The target was a type II toxin-antitoxin system RelE/ParE family toxin from Leptospira, possibly a single domain of it: ITRPYADLLIDGIHELRIKLSGSQIRILYFFCYKDYIILTNQFVKNTDKVPNSEINKAIKRRESFLQKYTEKILKELNL

The starting binder was a nanobody (VHH): QVQLQESGGGLVQPGGSLRLSCAASGFTFKNNNLRWYRQAPGEEREFVAFISSSGKITNYADSVKGRFTISRDNGKNTLYLQMNSLKPEDTAVYFCVAEDYYGNLSWGQGTQVTVSS

Predicted starting complex, target first:
Amino acid sequence: ITRPYADLLIDGIHELRIKLSGSQIRILYFFCYKDYIILTNQFVKNTDKVPNSEINKAIKRRESFLQKYTEKILKELNL
Amino acid sequence: QVQLQESGGGLVQPGGSLRLSCAASGFTFKNNNLRWYRQAPGEEREFVAFISSSGKITNYADSVKGRFTISRDNGKNTLYLQMNSLKPEDTAVYFCVAEDYYGNLSWGQGTQVTVSS
């Protein structure tokens, strides 16, 4: 298993890169409520730069998530 | 020390407008995403609006979309919320919230907004 690579992109969106079976899987994620890491979108692209469309999607998904899920709700789900 | 101080709250009639300000110090303001939350008596804190650290991305709760506008001035380390067409259900304490890129939150003390005829 190849070591994952993690980086901060912009506006609190982070990228994790995982190389599996010759493909590089790129996952965007964010931190919330200090104790949680939430994965927003996954894609496979061979460019170094994350497309702005994926970053914007991740931001939109983060804000939608945070409107639905308070810290209390997440703790109640035992996640 | 992180400091967030809200101002601009008050009593206003339905249909009126208020502009909230949040003065920030003690951290690198431009490197933080910013949010407004509100809390009515007996309720949990509720998301109102978001603005990204770059200022390019904004988002709003459905209940305020089209009536409220979030903005920031990184030169003055100040966050704003323009509230138009206010309704009694907007009555709450409004909190300024700064979020660093690792999910750490800093909360202001809040400013009371009361919408009453």
């Amino acid at each position: 298993i190849t070591r994952p690579y993690a980086d901060l992109l912009i506006d609190g969106i982070h990228e994790l890169r995982i190389k599996l079976s010759g493909s590089q899987i790129r996952i965007l994620y964010f931190f919330c409520y200090k104790d949680y890491i939430i994965l927003t979108n996954q894609f496979v692209k061979n460019t170094d730069k994350v497309p702005n469309s994926e970053i914007n999607k991740a931001i939109k998904r983060r804000e939608s998530f945070l409107q639905k899920y308070t810290e209390k709700i997440l703790k109640e789900l035992n996640l | 020390q992180v400091q967030l101080q809200e101002s601009g709250g008050g009593l206003v009639q339905p249909g009126g407008s208020l502009r909230l300000s949040c003065a920030a110090s003690g951290f690198t303001f431009k490197n933080n995403n910013l949010r407004w939350y509100r809390q009515a008596p007996g309720e949990e804190r509720e998301f109102v609006a978001f603005i990204s650290s770059s200022g390019k991305i904004t988002n709003y709760a459905d209940s305020v979309k089209g009536r409220f506008t979030i903005s920031r001035d990184n030169g003055k380390n100040t966050l704003y919320l323009q509230m138009n067409s206010l309704k009694p259900e907007d009555t709450a304490v409004y909190f300024c919230v700064a979020e660093d890129y690792y999910g750490n939150l800093s909360w202001g003390q809040g400013t009371q907004v009361t919408v009453s005829s």

The site comprised target strand residues L8, H14 and F31, a loop bearing D11 and G12, and a helical surface including I59, R62, E63 and Q67. The binder's CDR1 and CDR2 met the loop and helix, while CDR3 reached the strands. Numbering is sequential along each chain and follows no antibody scheme.

All structures and outcomes came from computational prediction, and none was measured. Each mutant was made from, and compared with, the best binder so far, termed the template.

## Mutant 1

The substitution was R to K at position 35 in CDR1, where arginine formed a salt bridge with target E63 near the like-charged target R62. With lysine, predicted binding came out weaker than for the template, which was kept. The mutant could not be placed reliably. Because the charge was conserved, arginine's reach or shape may have mattered in this background.

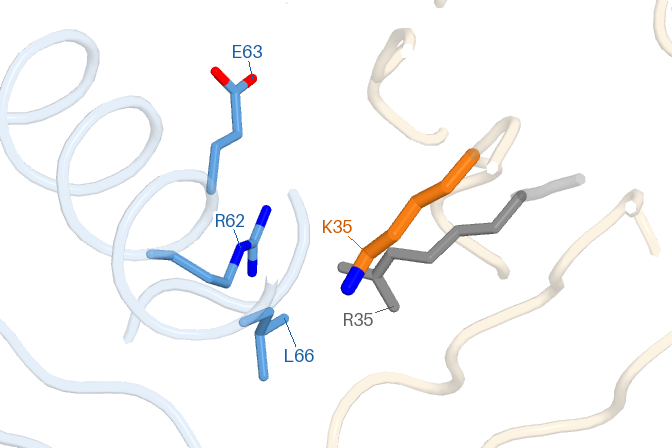
R to K at position 35, with the old side chain gray, the new one orange, and target R62, E63 and L66 blue. These views use one predicted model apiece and draw its polar contacts as dashes; a bond that most other predictions lack is treated as absent in the text.

## Mutant 2

E to H at position 99 replaced a CDR3 residue that grazed target F31. Scoring suggested poorer binding, and the substitution was dropped. No dependable pose emerged, and the marginal original contact did not explain the loss.

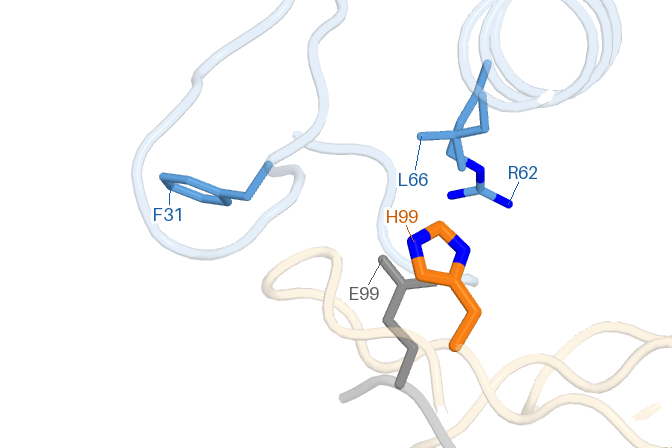
E to H at position 99, with target F31, R62 and L66.

## Mutant 3

N to D at position 59 was paired with Y to V at position 101. The asparagine lay against target E63, while the tyrosine touched target L8, D11 and G12 and made a backbone hydrogen bond to H14. Affinity was estimated to be lower than that of the template, which remained. The pose was uncertain. Aspartate may have repelled target E63, but neither substitution was tested alone.

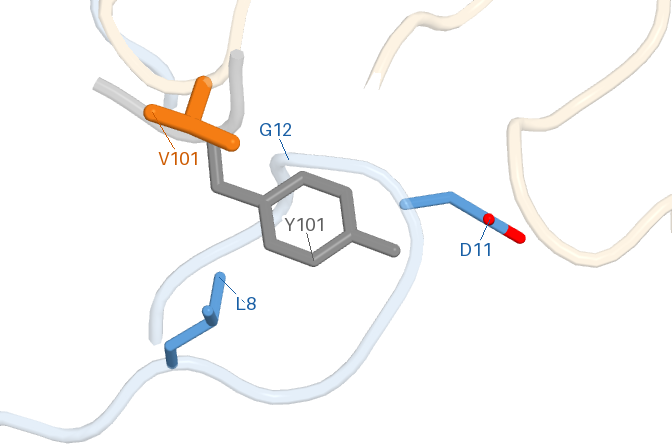
Y to V at position 101, with target L8, D11 and G12.

## Mutant 4

S to P at position 52 and N to K at position 104 replaced residues that rested on target D11 and brushed target K34, respectively. As modeled, the pair appeared to impair binding and was discarded. No clear binding mode was found. Proline may have distorted CDR2, although the lysine could also have contributed.

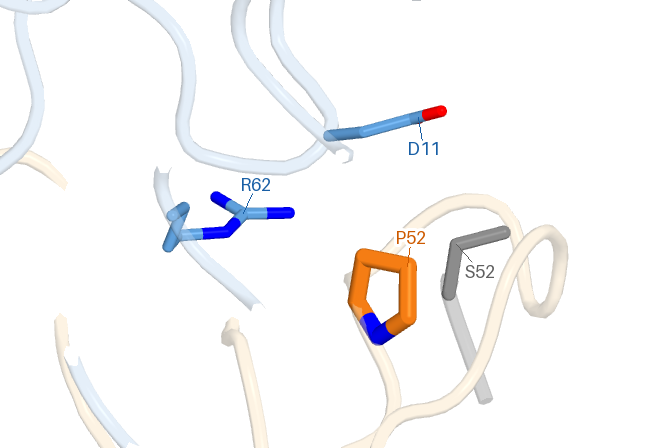
S to P at position 52, with target D11 and R62.

## Mutant 5

S to A at position 52 removed the hydroxyl from the serine resting on target D11. With alanine, predicted binding came out stronger, and this mutant became the template. Alanine still lay against target D11, although binder N33 no longer packed there. The position may have preferred a small, nonpolar side chain.

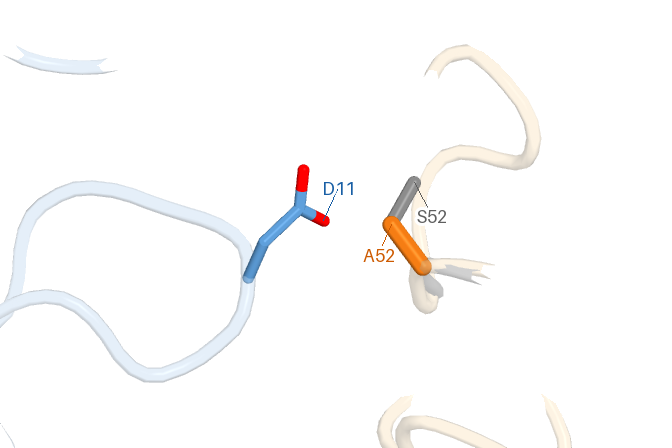
S to A at position 52, with target D11.

## Mutant 6

F to Y at position 50 accompanied S to L at position 54 in CDR2. The phenylalanine contacted target E63, and the serine hydrogen-bonded to target D11 through backbone and side chain. Scoring suggested much poorer binding, so the template stood. No reliable complex was obtained. Burying a new hydroxyl or losing the serine's could have been costly, but the effects were not separated.

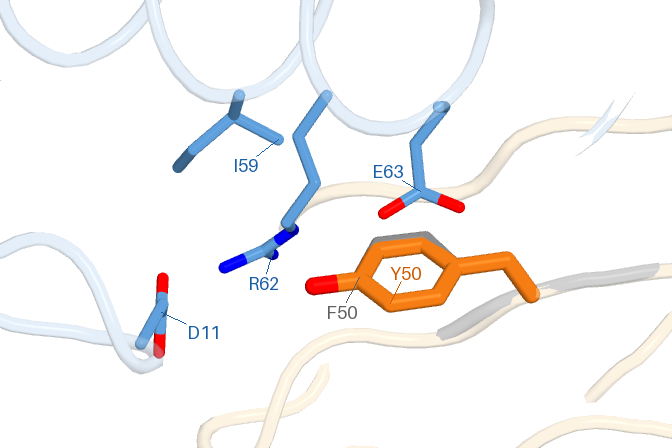
F to Y at position 50, superimposed on the template's pose, with target D11, I59, R62 and E63.

## Mutant 7

N to T at position 33 altered a CDR1 residue that hydrogen-bonded to the backbone of target D11. Affinity was estimated to be higher than that of the template, and threonine was carried forward.

It bonded to target D11 through backbone and side chain, and also to target R62. Binder N31 gained a backbone-to-backbone bond with target D11, binder A52 shifted from that residue to target I59, and binder I57 reached target K60. The short, branched threonine probably organized a better polar network, even though binder S54 lost its bonds to target D11.

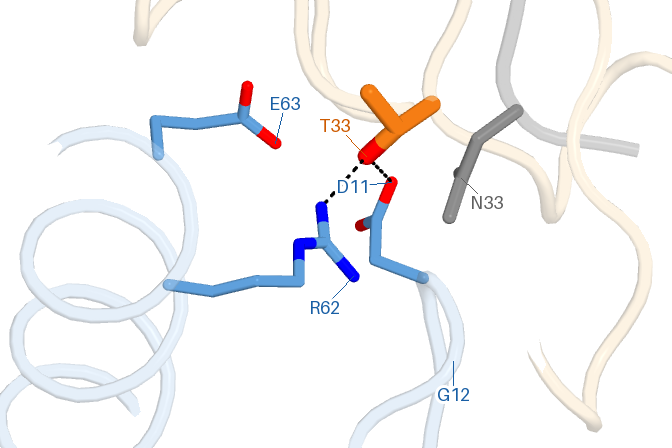
N to T at position 33, with target D11, G12, R62 and E63.

## Mutant 8

This mutant combined N to G at position 32, S to I at position 54 and K to G at position 56. The asparagine grazed target D11, and the others had no stable contact. As modeled, the set appeared to leave binding unaffected and was not adopted. Isoleucine packed against target I10, N52 and I55 and made a backbone bond to D11, while binder I57 left target I59. Gains and losses may have canceled.

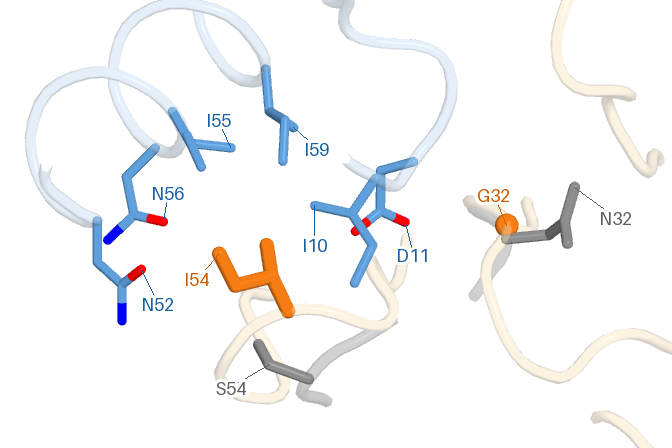
S to I at position 54 and N to G at position 32, with target I10, D11, N52, I55, N56 and I59.

## Mutant 9

A to G at position 52 was combined with Y to F at position 102. The alanine touched target I59, and the tyrosine lay against target H14 and F31. With both substitutions, predicted binding came out far weaker than for the template, which was retained. The binder found no convincing placement. Loss of the methyl group, the hydroxyl or both could have been responsible.

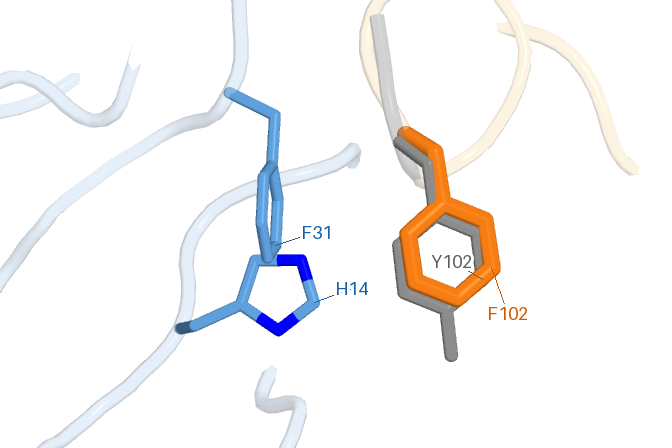
Y to F at position 102, with target H14 and F31.

## Mutant 10

N to G at position 32, where asparagine skimmed target D11, was made alone. Scoring suggested poorer binding, and it was not kept. Glycine made the same marginal contact, and binder E99 gained a salt bridge with target R62, so the contacts did not explain the decline. A more flexible CDR1 was one possibility, perhaps offset by the other substitutions in mutant 8.

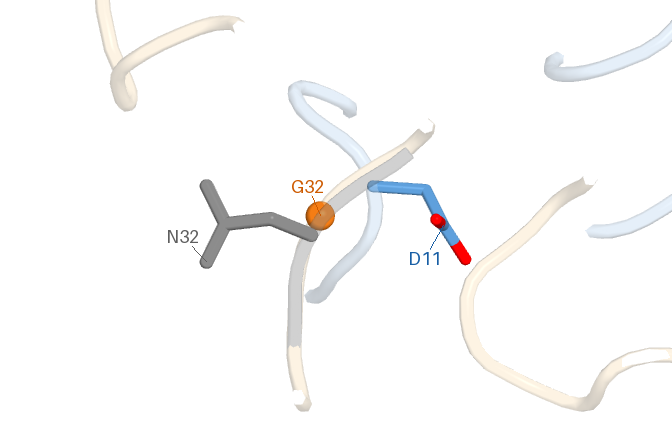
N to G at position 32, with target D11.

## Mutant 11

A to S at position 52 and Y to R at position 102 replaced the alanine on target I59 and the ring on target H14 and F31. Affinity was estimated to be lower than that of the template, which stayed. Serine only brushed target D11, and arginine scarcely reached target F31. Binder N31 and T33 lost their hydrogen bonds to target D11, against which the threonine now packed. Looser contacts at both substituted positions plausibly added to that loss.

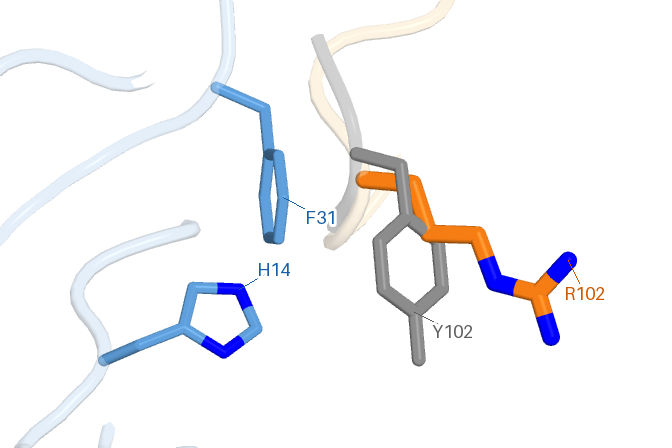
Y to R at position 102, with target H14 and F31.

## Mutant 12

S to I at position 54 was paired with Y to A at position 101. The serine had no stable contact, while the tyrosine touched target L8 and made a backbone bond to target H14. The modeled pair appeared to leave binding unaffected and was set aside. Isoleucine again met target I10, D11, N52 and I55. Alanine preserved both of the tyrosine's contacts, suggesting that the ring was dispensable.

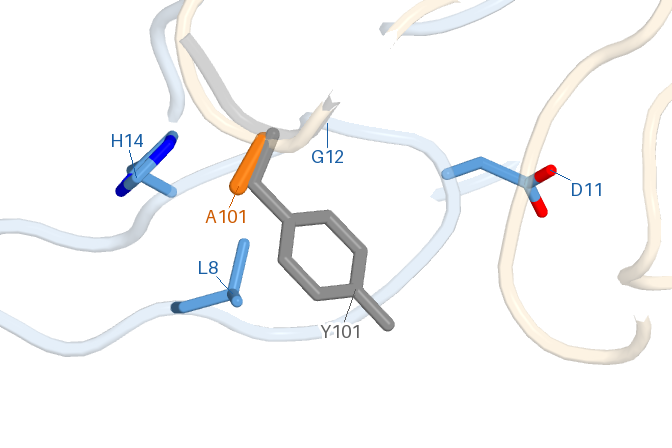
Y to A at position 101, with target L8, D11, G12 and H14.

## Mutant 13

D to S at position 100 accompanied Y to A at position 101. The aspartate had no persistent partner, and the tyrosine engaged target L8 and H14. With this pair, predicted binding came out stronger, and both entered the template. Serine likewise lacked a partner and alanine kept the existing contacts, leaving no direct explanation. Less charge or less bulk in CDR3 may have helped.

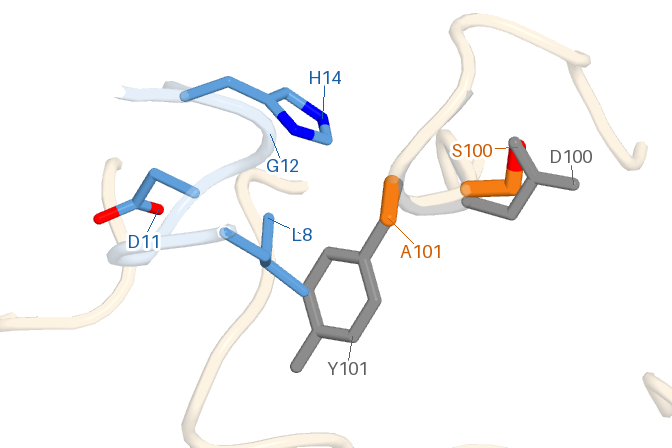
Y to A at position 101 and D to S at position 100, with target L8, D11, G12 and H14.

## Mutant 14

T to D at position 33 replaced the threonine that hydrogen-bonded to target D11 and R62. Scoring suggested much poorer binding, and threonine was retained. The complex could not be modeled with confidence. A charged aspartate side chain cannot donate a hydrogen bond and probably repelled target D11, despite the nearby arginine.

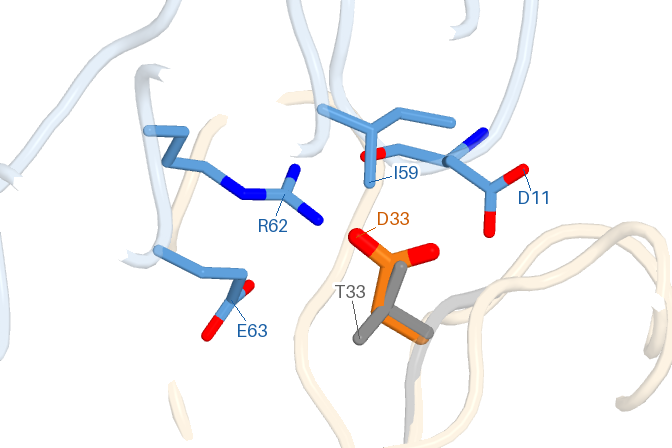
T to D at position 33, superimposed on the template's pose, with target D11, I59, R62 and E63.

## Mutant 15

The substitutions were N to T at position 32, R to K at position 35 and E to Y at position 99. The asparagine grazed target D11, the arginine paired with target E63 close to target R62, and the glutamate sat near the like-charged target E63. Affinity was estimated to be higher than that of the template, and all three were carried forward.

Threonine remained peripheral, while lysine kept the salt bridge without approaching target R62. Tyrosine hydrogen-bonded to the backbone of target F31 and packed against target R62 and L66. Reduced repulsion and new packing probably contributed. Lysine alone had fared worse in mutant 1, so its effect seemed to depend on context.

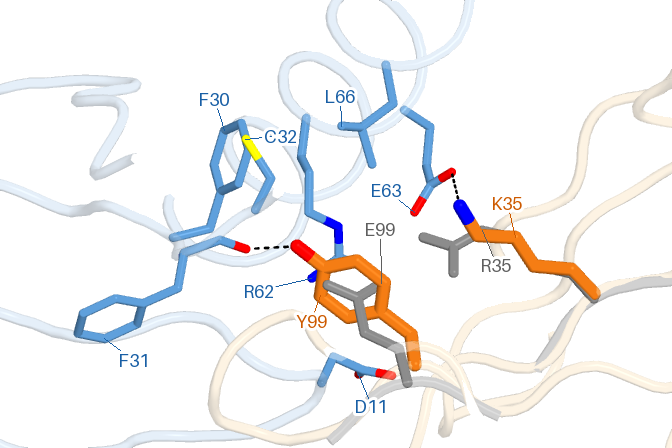
E to Y at position 99 and R to K at position 35, with target residues including F31, R62, E63 and L66.

## Mutant 16

S to R at position 53 changed a CDR2 serine that touched target I10 and bonded to target D11 through backbone and side chain. As modeled, it appeared to impair binding severely and was rejected. Arginine still touched target I10 but exchanged the D11 bonds for one to target N56. Binder N31 also lost its bond to target D11, and binder A52 and I57 left target I59. The long side chain probably displaced CDR2.

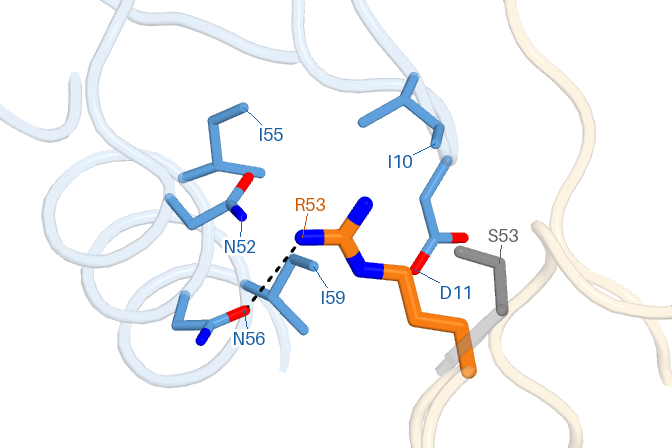
S to R at position 53, with target I10, D11, N52, I55, N56 and I59.

## Mutant 17

CDR3 received Y to R at position 99, Y to V at position 102 and G to S at position 103. The first tyrosine engaged target F31, R62 and L66, the second covered target H14 and F31, and the glycine skimmed target F31, C32 and Y33. With all three, predicted binding came out far weaker, and the template was unchanged.

Arginine kept the bond to the target F31 backbone but lost the packing and brought positive charge near target R62. Valine reached only target F31, and contacts with target L8, I10 and I59 were lost elsewhere. These costs apparently outweighed the new serine's packing on target F31 and C32 and its backbone bond with Y33.

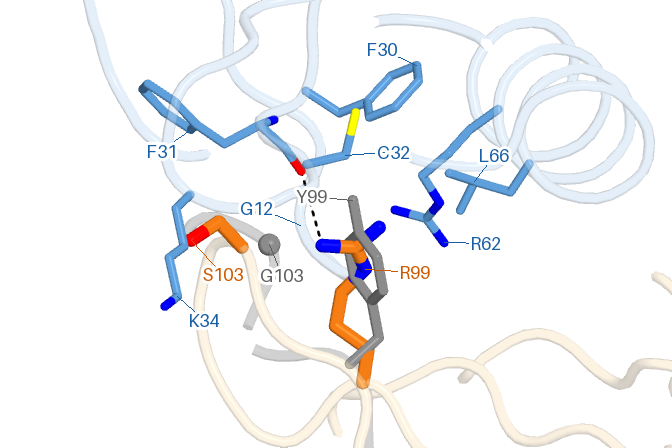
Y to R at position 99 and G to S at position 103, with target residues including F31, C32, R62 and L66.

## Mutant 18

Y to E at position 99 and A to Y at position 101 restored two starting residues. The outgoing tyrosine contacted target F31, R62 and L66, and the alanine contacted target L8 and H14. Scoring suggested poorer binding, and neither was kept. Glutamate formed a salt bridge with target R62 but lay near target E63 and lost the F31 and L66 contacts. Contacts at position 101 were unchanged, making position 99 the likelier, though unproven, cause.

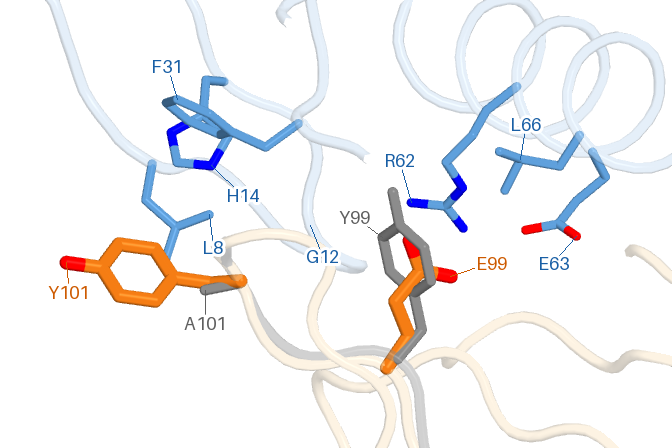
Y to E at position 99 and A to Y at position 101, with target residues including L8, H14, F31, R62, E63 and L66.

## Mutant 19

N to Y at position 104 enlarged a CDR3 residue in faint contact with target K34. Affinity was estimated to be close to that of the template, which was kept. Tyrosine made equally little contact, suggesting that this position lay at the rim of the interface.

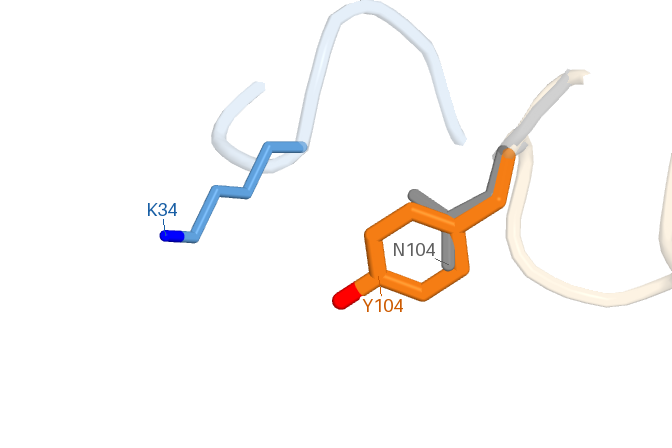
N to Y at position 104, with target K34.

## Final design and target preferences

Mutant 15 was the best design overall, with far better predicted binding than the start and a moderately confident interface. It carried N to T at positions 32 and 33, R to K at position 35, S to A at position 52, E to Y at position 99, D to S at position 100 and Y to A at position 101.

Its sequence was: QVQLQESGGGLVQPGGSLRLSCAASGFTFKNTTLKWYRQAPGEEREFVAFIASSGKITNYADSVKGRFTISRDNGKNTLYLQMNSLKPEDTAVYFCVAYSAYGNLSWGQGTQVTVSS

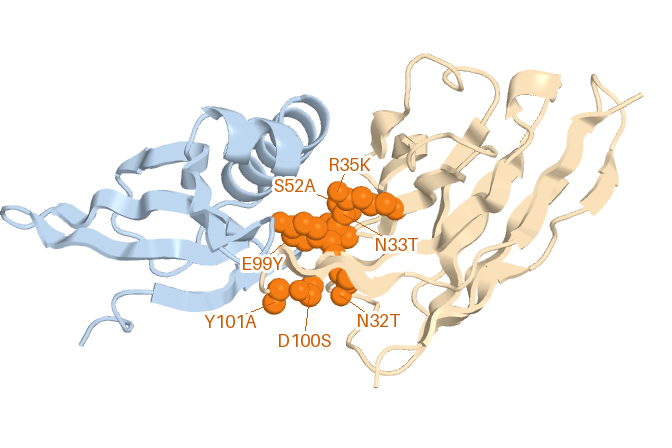
The final complex, with the target pale blue, the binder pale orange and side chains differing from the start as orange spheres.

Around target D11, the predictions favored small, neutral hydrogen-bonding residues, namely binder T33 and S53, supported by the backbone of binder N31. Along the target helix, they favored alanine at binder position 52, hydrophobic packing from binder F47, F50 and I57, and a positive residue at position 35 facing target E63. In CDR3, they favored a tyrosine at position 99 spanning target F31, R62 and L66, and another at position 102 against target H14 and F31. Alanine sufficed at position 101, where the hydrogen bond came from the backbone.

The predictions disfavored an acidic residue at binder position 33, a bulky arginine at position 53 and, on its own, glycine at position 32. Evidence from combined substitutions was less direct, but argued against charge at position 99, proline or glycine at position 52, and replacement of the tyrosine at position 102.